Side-chain edits in a nanobody designed against a RidA family protein

The target was a bacterial RidA family protein.

Target sequence: MSEERRAEGLPFSEAVRVGDLLILSGQIGRDPATRQLVGGGIGPETRQTLENIRATLERYGSSMDRVVKCTAMLADMAEWPAMNEVYTTFFPEHKPARSAFGASGLALGARVEIECWATVG

Starting nanobody, numbered sequentially along the chain: QWQLVESGGGLVQAGGSLRLSCTASGFTSRIIAMGWYRQTAGNEREWVAFKGSSDKAYYADSVKGRFTISRDNAKNTVYLQMNSLKPEDTAVYYCAAFEIYSDIPSWGQGTPVTVSS

A model of the two together, with the target as the first chain:
């Protein structure tokens, strides 16, 4: 059962376990060491976002191949193709259910934010 | 009922130019982004350029500086000006559009472009 231990000092949990589901907060393309958005725009940001999700899943005893749903939020829907090009490399076999849509803005001016749910246990 | 109709493809020598156009009709909700993918034989489609509701345009690295996308919102038409064409640009070019409430694009039938060396 996962807890919000790593999210202490923030107003939300990085992950919450409900039965056999692990629900993650949305992630943006922050470098884990510097906590700044990676440079280079939507491609590098999508890669770092999904790497952050992978790392979080693994800390809570899950994995990318156990992801069942993702929500991709874009600052501009015209960037969907570039986002998708990177996204698909993280799900080469199993494809989670997905929603994708444009937002008026994302934290820190991010180009993309992704929230995933996975099975655990 | 909706259609995406591409035109402007053809045969051109390397270094030449072509202008593709795509007109959208019959969509029931607002189109918020339009652009182009391309596909070479035996490969997956790859994105080329997209333009959203803002003035910003987005390009794949392989075409930056050579291709320019523009929109005529009054005609629901998107254009791709392709300059300095290379044999590697040979592909079927597909128009694509996002409606405001859709999370995947709608696709046209494609227009072939051949760049000879």
């Amino acid at each position: 059962m996962s807890e919000e231990r790593r999210a202490e000092g923030l107003p939300f949990s990085e992950a919450v376990r409900v039965g056999d589901l692990l629900i993650l907060s949305g992630q943006i393309g922050r470098d884990p060491a510097t906590r700044q958005l990676v440079g280079g725009g939507i491609g590098p940001e999508t890669r770092q976002t999904l790497e952050n999700i992978r790392a979080t899943l693994e800390r809570y005893g899950s994995s990318m191949d156990r992801v069942v749903k993702c929500t991709a939020m874009l600052a501009d829907m015209a960037e969907w193709p570039a986002m998708n090009e990177v996204y698909t490399t993280f799900f080469p076999e199993h494809k989670p259910a997905r929603s994708a849509f444009g937002a008026s803005g994302l934290a820190l001016g991010a180009r993309v934010e992704i929230e995933c749910w996975a099975t655990v246990g | 009922q909706w259609q995406l109709v591409e035109s402007g493809g053809g045969l051109v020598q390397a270094g030449g130019s072509l202008r593709l156009s795509c007109t959208a009709s019959g969509f029931t909700s607002r189109i918020i982004a339009m652009g182009w993918y391309r596909q070479t034989a035996g490969n997956e489609r790859e994105w080329v350029a997209f333009k959203g509701s803002s003035d910003k345009a987005y390009y794949a690295d392989s075409v930056k500086g050579r291709f320019t996308i523009s929109r005529d919102n009054a005609k629901n038409t998107v254009y791709l000006q392709m300059n300095s064409l290379k044999p590697e640009d040979t592909a079927v070019y597909y128009c694509a559009a996002f409606e405001i409430y859709s999370d995947i694009p709608s696709w046209g039938q494609g227009t072939p472009v051949t760049v000879s060396s």

All structures and outcomes were computed predictions, and none was measured in the laboratory.

The first round made the edit p.Gly52Ala in the binder's CDR2, where the glycine only grazed target Asp76 and Ala78. The variant was predicted to bind less tightly than the starting design, which remained the running best. It had no reliably modelled placement on the target. Possibly there was little room for a methyl group, or the loop needed a backbone shape that glycine adopts most easily.

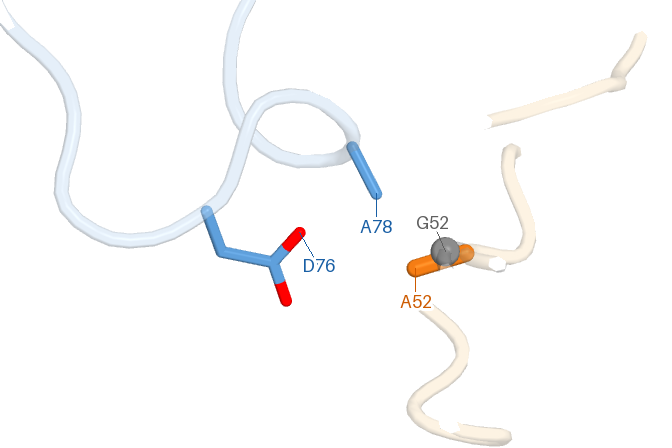
The p.Gly52Ala edit beside target Asp76 and Ala78, with the old residue in gray, the new one in orange and the target's residues in blue. Each close-up shows one of several predicted models, with close polar atoms joined by dashes; the text follows the consensus of the predictions, so the two can differ.

The second round combined p.Lys51Asp in CDR2 with p.Asp103Met in CDR3. Lys51 had brushed target Ala78, while Asp103 had rested against target Ala100 and made a backbone hydrogen bond to target Trp80. In predicted binding, the advantage went to the running best, and neither edit was kept. The variant's position on the target was uncertain, and the loss could not be assigned to either edit.

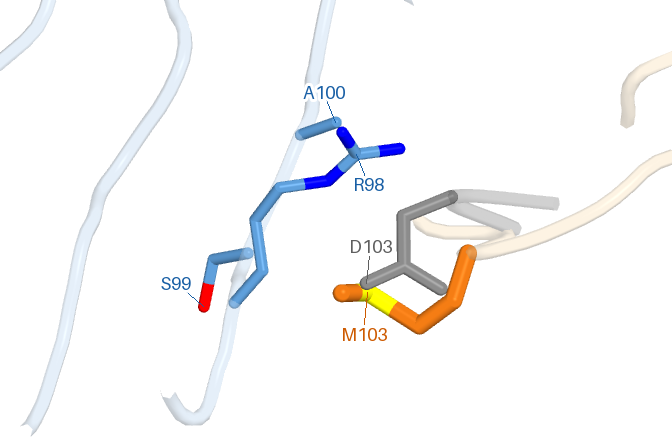
The p.Asp103Met edit with target Arg98, Ser99 and Ala100.

The third round introduced p.Tyr101Asn at a CDR3 position that had no consistent contact with the target. Against the running best, the edit was predicted to yield a better binder, and it was carried forward. The asparagine made no lasting contact either, so the contacts did not explain the gain.

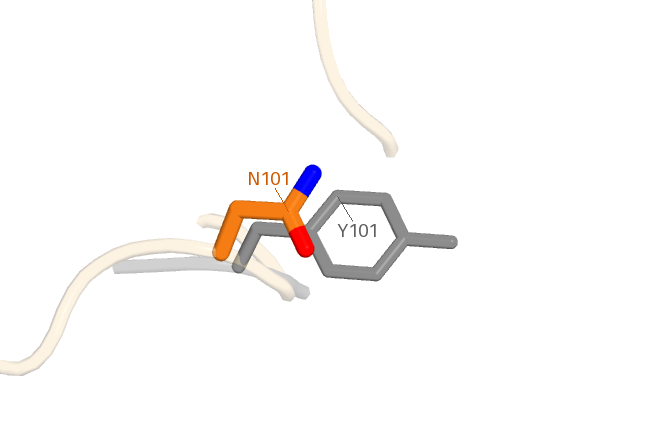
The p.Tyr101Asn edit, with no target residue near enough to be drawn.

The fourth round paired p.Gly52Ala with p.Pro105Phe. Gly52 had lightly touched target Asp76 and Ala78, and Pro105, in CDR3, had lain against target Trp80. The variant was expected to bind far less tightly than the running best and was dropped. No dependable complex emerged. The alanine had already been unfavorable alone, and the larger loss hinted that phenylalanine added a cost, although the two rounds began from different designs.

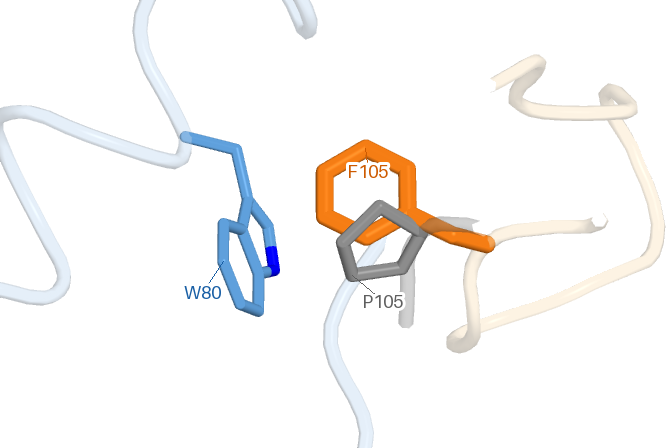
The p.Pro105Phe edit next to target Trp80.

In the fifth round, p.Ala33Phe replaced a CDR1 residue that sat against target Ala78, and p.Pro105Trp replaced the proline beside target Trp80. The computed comparison of binding gave a large advantage to the running best, which was retained. The variant could not be placed with confidence. Two bulky rings in place of compact side chains may have held the surfaces apart, but their effects were not separable.

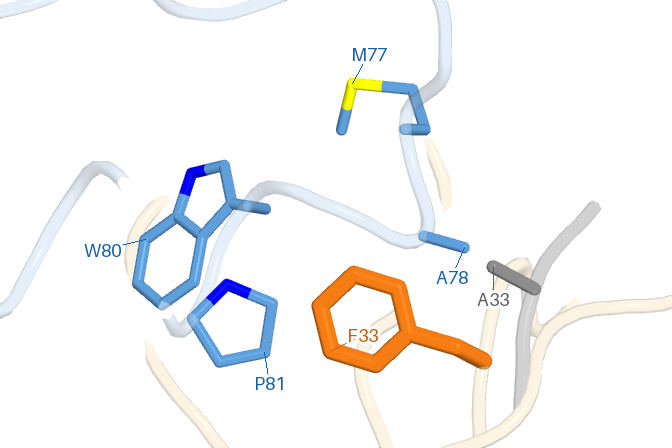
The p.Ala33Phe edit among target Met77, Ala78, Trp80 and Pro81.

The sixth round brought together p.Ile32Val, p.Phe50Leu and p.Asp103Gly, one in each CDR. On the target, Ile32 had contacted Met77, Phe50 had covered Ala78 and Pro81, and Asp103 had engaged Trp80 and Ala100. The edits were predicted to leave a much poorer binder than the running best and were discarded. New contacts could not be established. Each edit shrank a contacting side chain, so a cumulative loss of packing was plausible.

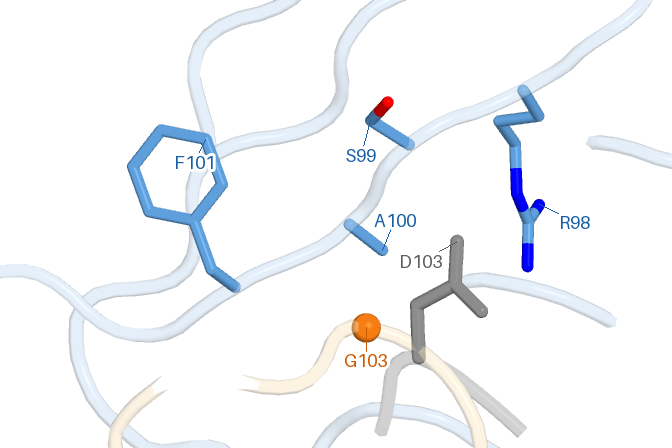
The p.Asp103Gly edit alongside target Arg98, Ser99, Ala100 and Phe101.

The seventh round comprised p.Arg30Ser, p.Lys51Ile and p.Asn101Gly. Neither Arg30 in CDR1 nor Asn101 had held a stable contact, and Lys51 had only skimmed target Ala78. The variant was predicted to bind more tightly than the running best, and all three edits were carried forward. Ser30 and Gly101 also lacked stable contacts, and Ile51 remained marginal, but binder Ala33 now reached target Met77 as well. This suggested a small resettling of the loops, for which no single edit could be credited.

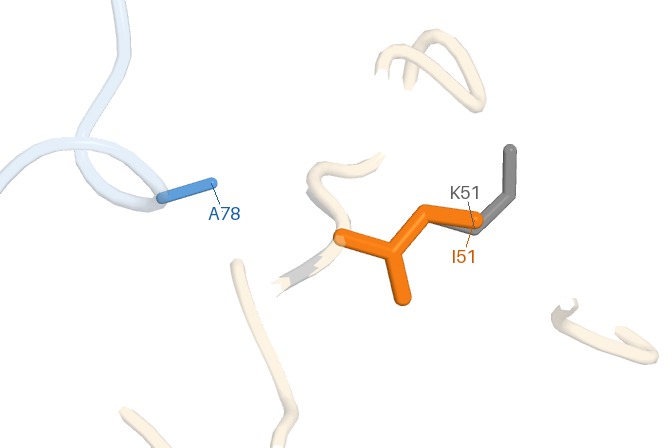
The p.Lys51Ile edit near target Ala78.

The eighth round made p.Phe50Ile, replacing the ring that lay over target Ala78 and Pro81. In modelled binding, the running best held a wide advantage, and phenylalanine stayed. The variant had no trustworthy bound arrangement. Isoleucine is also hydrophobic, so shape probably mattered: a shorter side chain, branched close to the backbone, may have fitted this face of the target helix poorly.

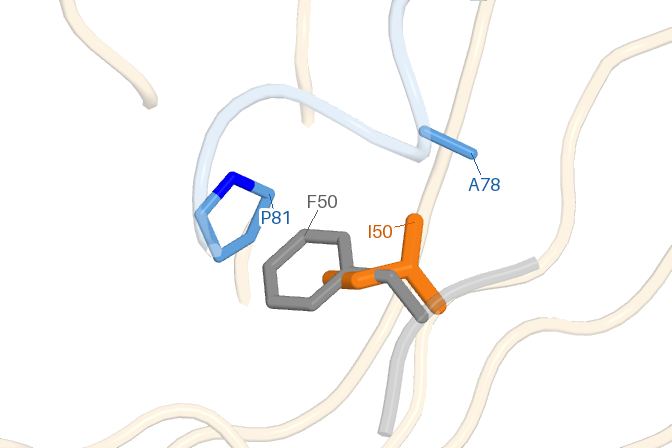
The p.Phe50Ile edit with target Ala78 and Pro81.

The ninth round applied p.Ala33Ser to the alanine nestled against target Met77 and Ala78. Relative to the running best, the edit was predicted to give a poorer binder, and it was not kept. Serine preserved the contact with Ala78 but lost that with Met77. Its hydroxyl was presumably less suited to these nonpolar neighbors than a plain methyl group.

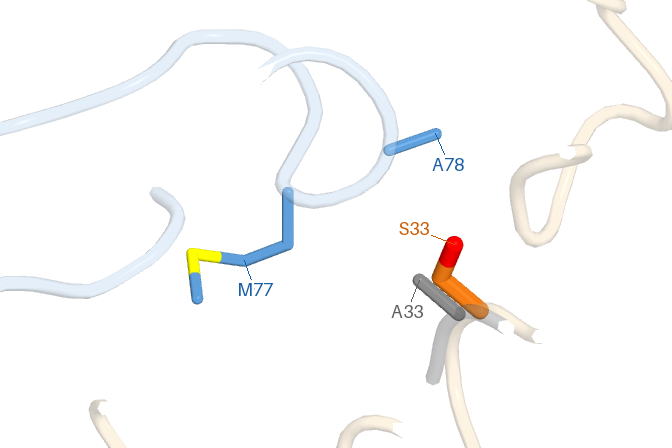
The p.Ala33Ser edit beside target Met77 and Ala78.

The tenth round combined p.Ser30Asn, p.Ala33Ser and p.Phe98Gln. Ser30 had no regular partner, Ala33 had touched target Met77 and Ala78, and Phe98 in CDR3 had pressed against target Met77 and Trp80. The variant was expected to bind about as well as the running best, which stayed in place. Asn30 found no partner, Ser33 again lost Met77, and Gln98 kept both contacts of the phenylalanine. Binder Asp103 gained a hydrogen bond to target Trp80 and a salt bridge with target Arg98, which may have offset the cost of the serine.

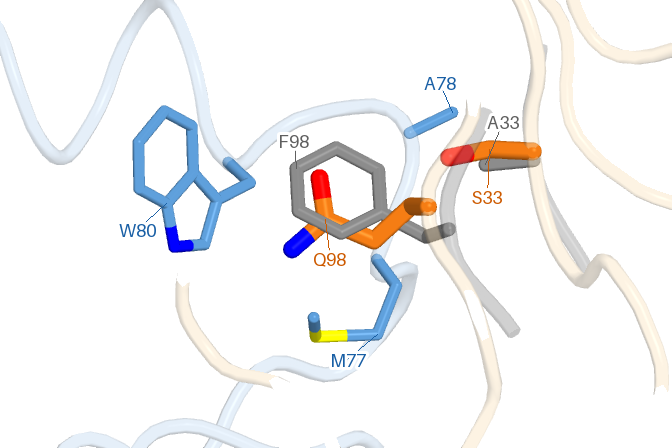
The p.Phe98Gln and p.Ala33Ser edits with target Met77, Ala78 and Trp80.

The eleventh round made two CDR2 edits, p.Phe50Met and p.Tyr58Trp. Phe50 had covered target Ala78 and Pro81, while Tyr58 had lain along target Asp76, Ala78 and Glu79 and hydrogen-bonded to Asp76. Predicted binding was roughly a tie with the running best, and the edits were not adopted. Met50 kept the same partners, perhaps because its flexible chain could follow the surface that the ring had covered. Trp58 retained the packing but hydrogen-bonded to Glu79 instead. Binder Asp103 exchanged its backbone hydrogen bond to target Trp80 for a side-chain one and gained a salt bridge with target Arg98, while binder Pro105 lost Trp80. These changes apparently balanced.

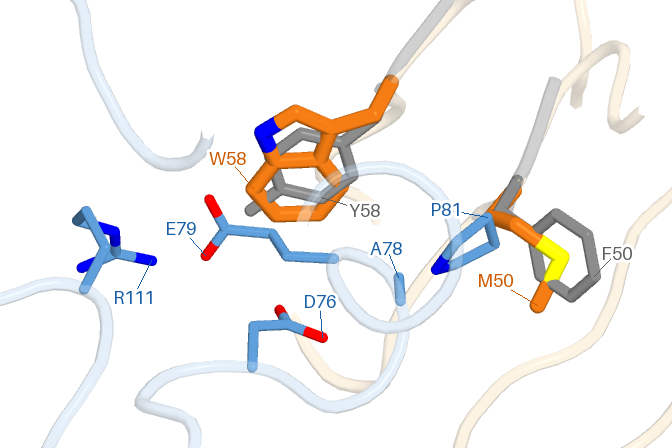
The p.Tyr58Trp and p.Phe50Met edits with target Asp76, Ala78, Glu79, Pro81 and Arg111.

In the twelfth round, p.Phe50Tyr added a hydroxyl to the ring facing target Ala78 and Pro81. Against the running best, this was predicted to produce a far poorer binder, and the edit was set aside. The complex was too uncertain to read contacts from. The site may have lacked either the space or the hydrogen-bonding partner that a buried hydroxyl requires.

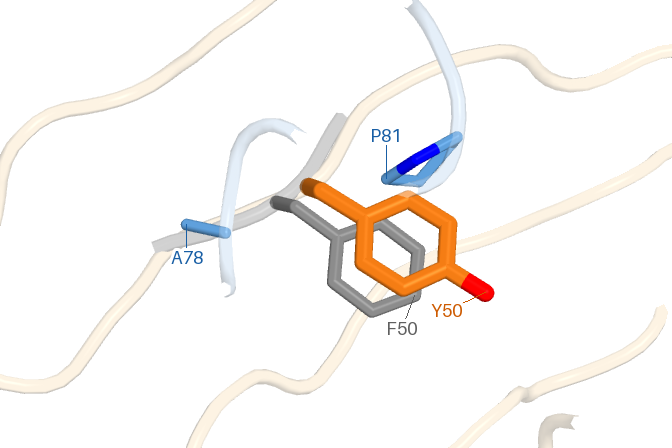
The p.Phe50Tyr edit next to target Ala78 and Pro81.

The thirteenth round joined p.Gly52Trp, p.Tyr58His and p.Pro105Tyr. On the target, Gly52 had grazed Asp76 and Ala78, Tyr58 had bonded to Asp76 and also contacted Ala78 and Glu79, and Pro105 had met Trp80. The variant was predicted to bind much less tightly than the running best and was dropped. It had no credible placement. Crowding by tryptophan at position 52 would agree with the earlier alanine result, though either of the other edits could have contributed.

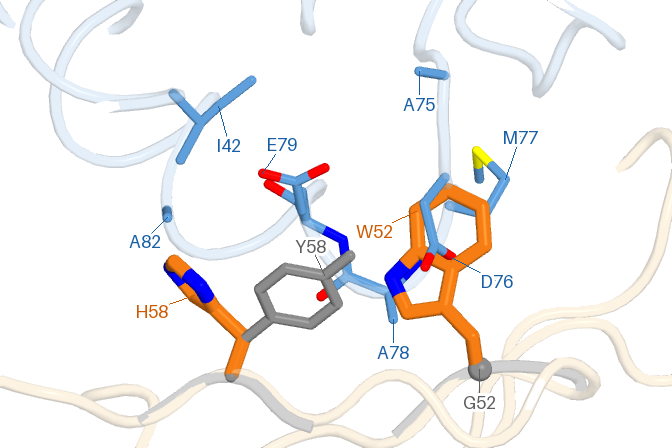
The p.Tyr58His and p.Gly52Trp edits, laid onto the earlier design's pose, near target Asp76, Met77, Ala78 and Glu79.

The fourteenth round made p.Phe98Tyr, at the binder ring that contacted target Met77 and Trp80. The predicted binding advantage lay heavily with the running best, so phenylalanine was retained. Tyr98 kept Trp80 but lost Met77, and Trp80 also lost the backbone hydrogen bond from binder Asp103 and the contact with binder Pro105. Binder Tyr58 gained a hydrogen bond to target Arg111. Since polar glutamine had been tolerated here alongside other edits, the likelier problem was a longer rigid side chain displacing CDR3.

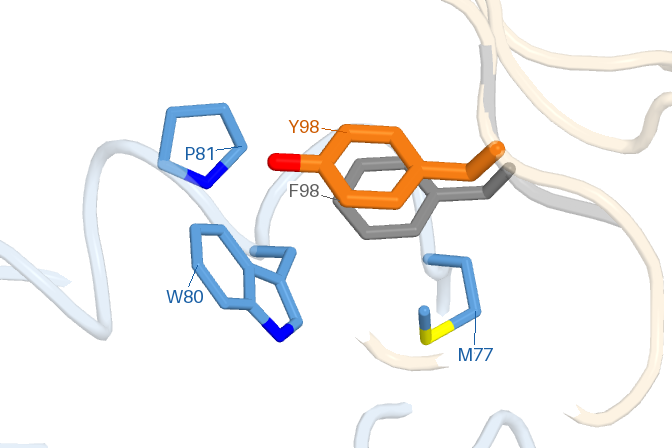
The p.Phe98Tyr edit among target Met77, Trp80 and Pro81.

The fifteenth round introduced p.Gly52Leu where glycine had just reached target Asp76 and Ala78. The edit was predicted to leave a much weaker binder than the running best and was not kept. No bound position could be assigned reliably. Together with the milder loss for alanine, the result suggested a tight space in which larger side chains cost more.

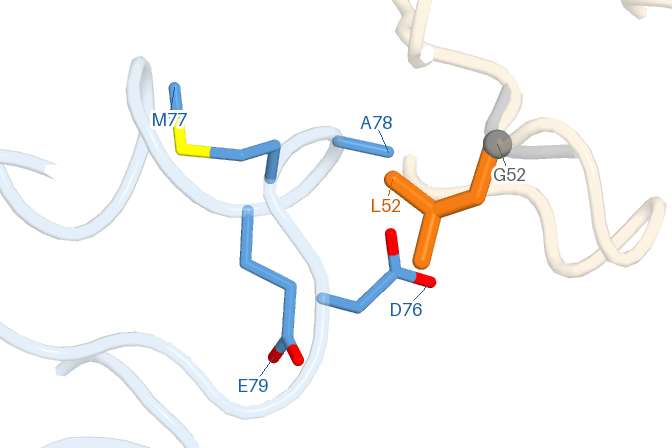
The p.Gly52Leu edit, laid onto the earlier design's pose, with target Asp76, Met77, Ala78 and Glu79.

The sixteenth round comprised p.Ile32Ser, p.Ala33Ile and p.Asp103Pro. Ile32 had touched target Met77, and Ala33 both Met77 and Ala78. Asp103 had lain against target Ser99 and Ala100, with its backbone bonded to target Trp80. The variant was expected to bind far less tightly than the running best and was discarded. Its contacts remained unresolved. Serine removed nonpolar surface, isoleucine added bulk, and proline constrained the backbone and removed its amide hydrogen; any of these might have been responsible.

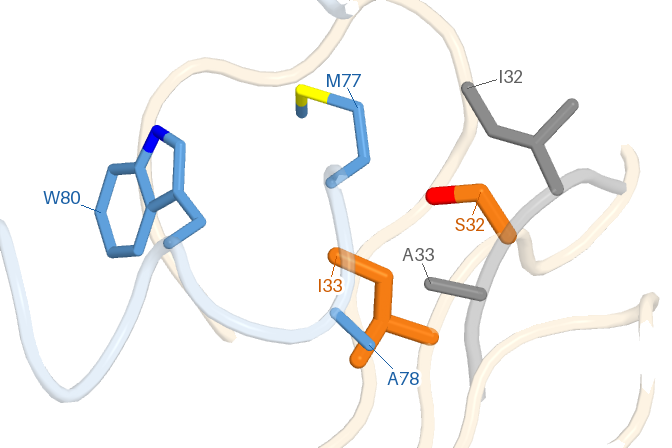
The p.Ala33Ile and p.Ile32Ser edits with target Met77, Ala78 and Trp80.

In the seventeenth round, p.Lys56Tyr replaced a CDR2 lysine in glancing contact with target Asp76. Computed binding favored the running best, and lysine stayed. The tyrosine's contact with Asp76 was equally slight, so the contacts offered no explanation, although losing a positive charge near an acidic residue may have mattered.

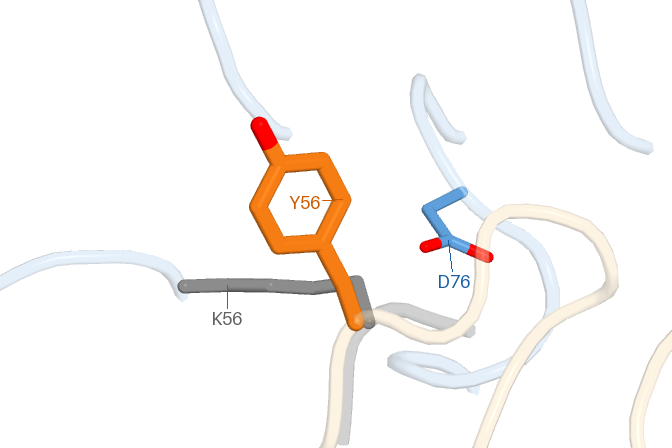
The p.Lys56Tyr edit near target Asp76.

The eighteenth round paired p.Asp103Glu with p.Pro105Ile. Asp103 had contacted target Ser99 and Ala100 and made its backbone hydrogen bond to target Trp80, against which Pro105 also rested. Compared with the running best, the edits were predicted to give a better binder, and both were kept. Glu103 formed a salt bridge with target Arg98, hydrogen-bonded to Trp80 and to the backbone of Ala100, and lay against both of those residues. Ile105 maintained the contact with Trp80. Glutamate's extra methylene may have brought its carboxylate within easier reach of these partners, but neither edit was tested alone.

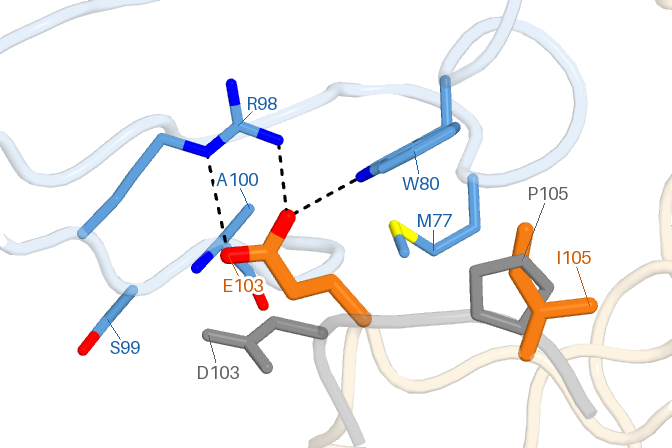
The p.Asp103Glu and p.Pro105Ile edits with target Met77, Trp80, Arg98, Ser99 and Ala100.

This variant ranked highest in the series. It differed from the start by p.Arg30Ser, p.Lys51Ile, p.Tyr101Gly, p.Asp103Glu and p.Pro105Ile, was predicted to bind far better, and had a confidently modelled interface.

Final nanobody: QWQLVESGGGLVQAGGSLRLSCTASGFTSSIIAMGWYRQTAGNEREWVAFIGSSDKAYYADSVKGRFTISRDNAKNTVYLQMNSLKPEDTAVYYCAAFEIGSEIISWGQGTPVTVSS

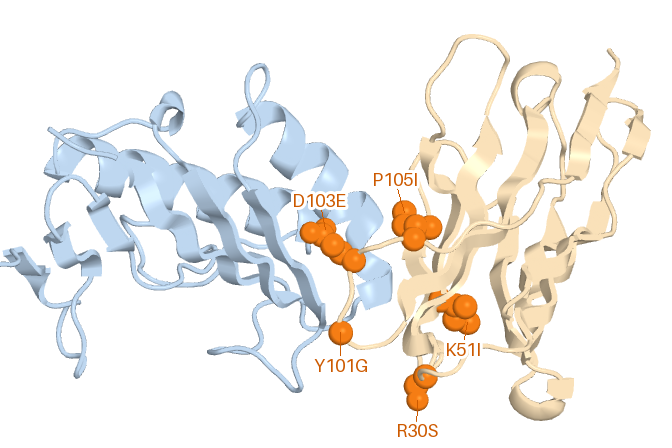
The whole final complex, with the target in pale blue, the binder in pale orange and the side chains that differ from the start as orange spheres.

Overall, the predictions favored a binder that fitted closely around the nonpolar helical patch of target Met77, Ala78, Trp80 and Pro81. In CDR1, this meant hydrophobic Ile32 against Met77 and a small, nonpolar Ala33 against Met77 and Ala78. Binder position 50 suited phenylalanine, as did position 98, while methionine and glutamine, respectively, were tolerated in combination with other edits. Framework Tyr37 and Trp47 both contacted target Pro81, and Trp47 also touched target Ala82 and hydrogen-bonded to target Glu85, though neither was varied.

Around that patch, the favored design supplied polar partners. Binder position 58 carried an aromatic hydrogen-bond donor beside target Asp76 and Glu79, and lysine was preferred to tyrosine at position 56. Glutamate at binder position 103 reached target Trp80, Arg98 and Ala100, accompanied by aliphatic Ile105 against Trp80. Binder Ser30, Ile51 and Gly101 were favored as a group despite having little direct contact.

The predictions argued against giving binder Gly52 a side chain, against serine alone at position 33, against isoleucine or tyrosine at position 50, and against tyrosine at position 98. Aromatic residues at position 105 appeared only in much poorer variants, though always with other edits. At the center of this interface, even one added hydroxyl was enough to weaken predicted binding.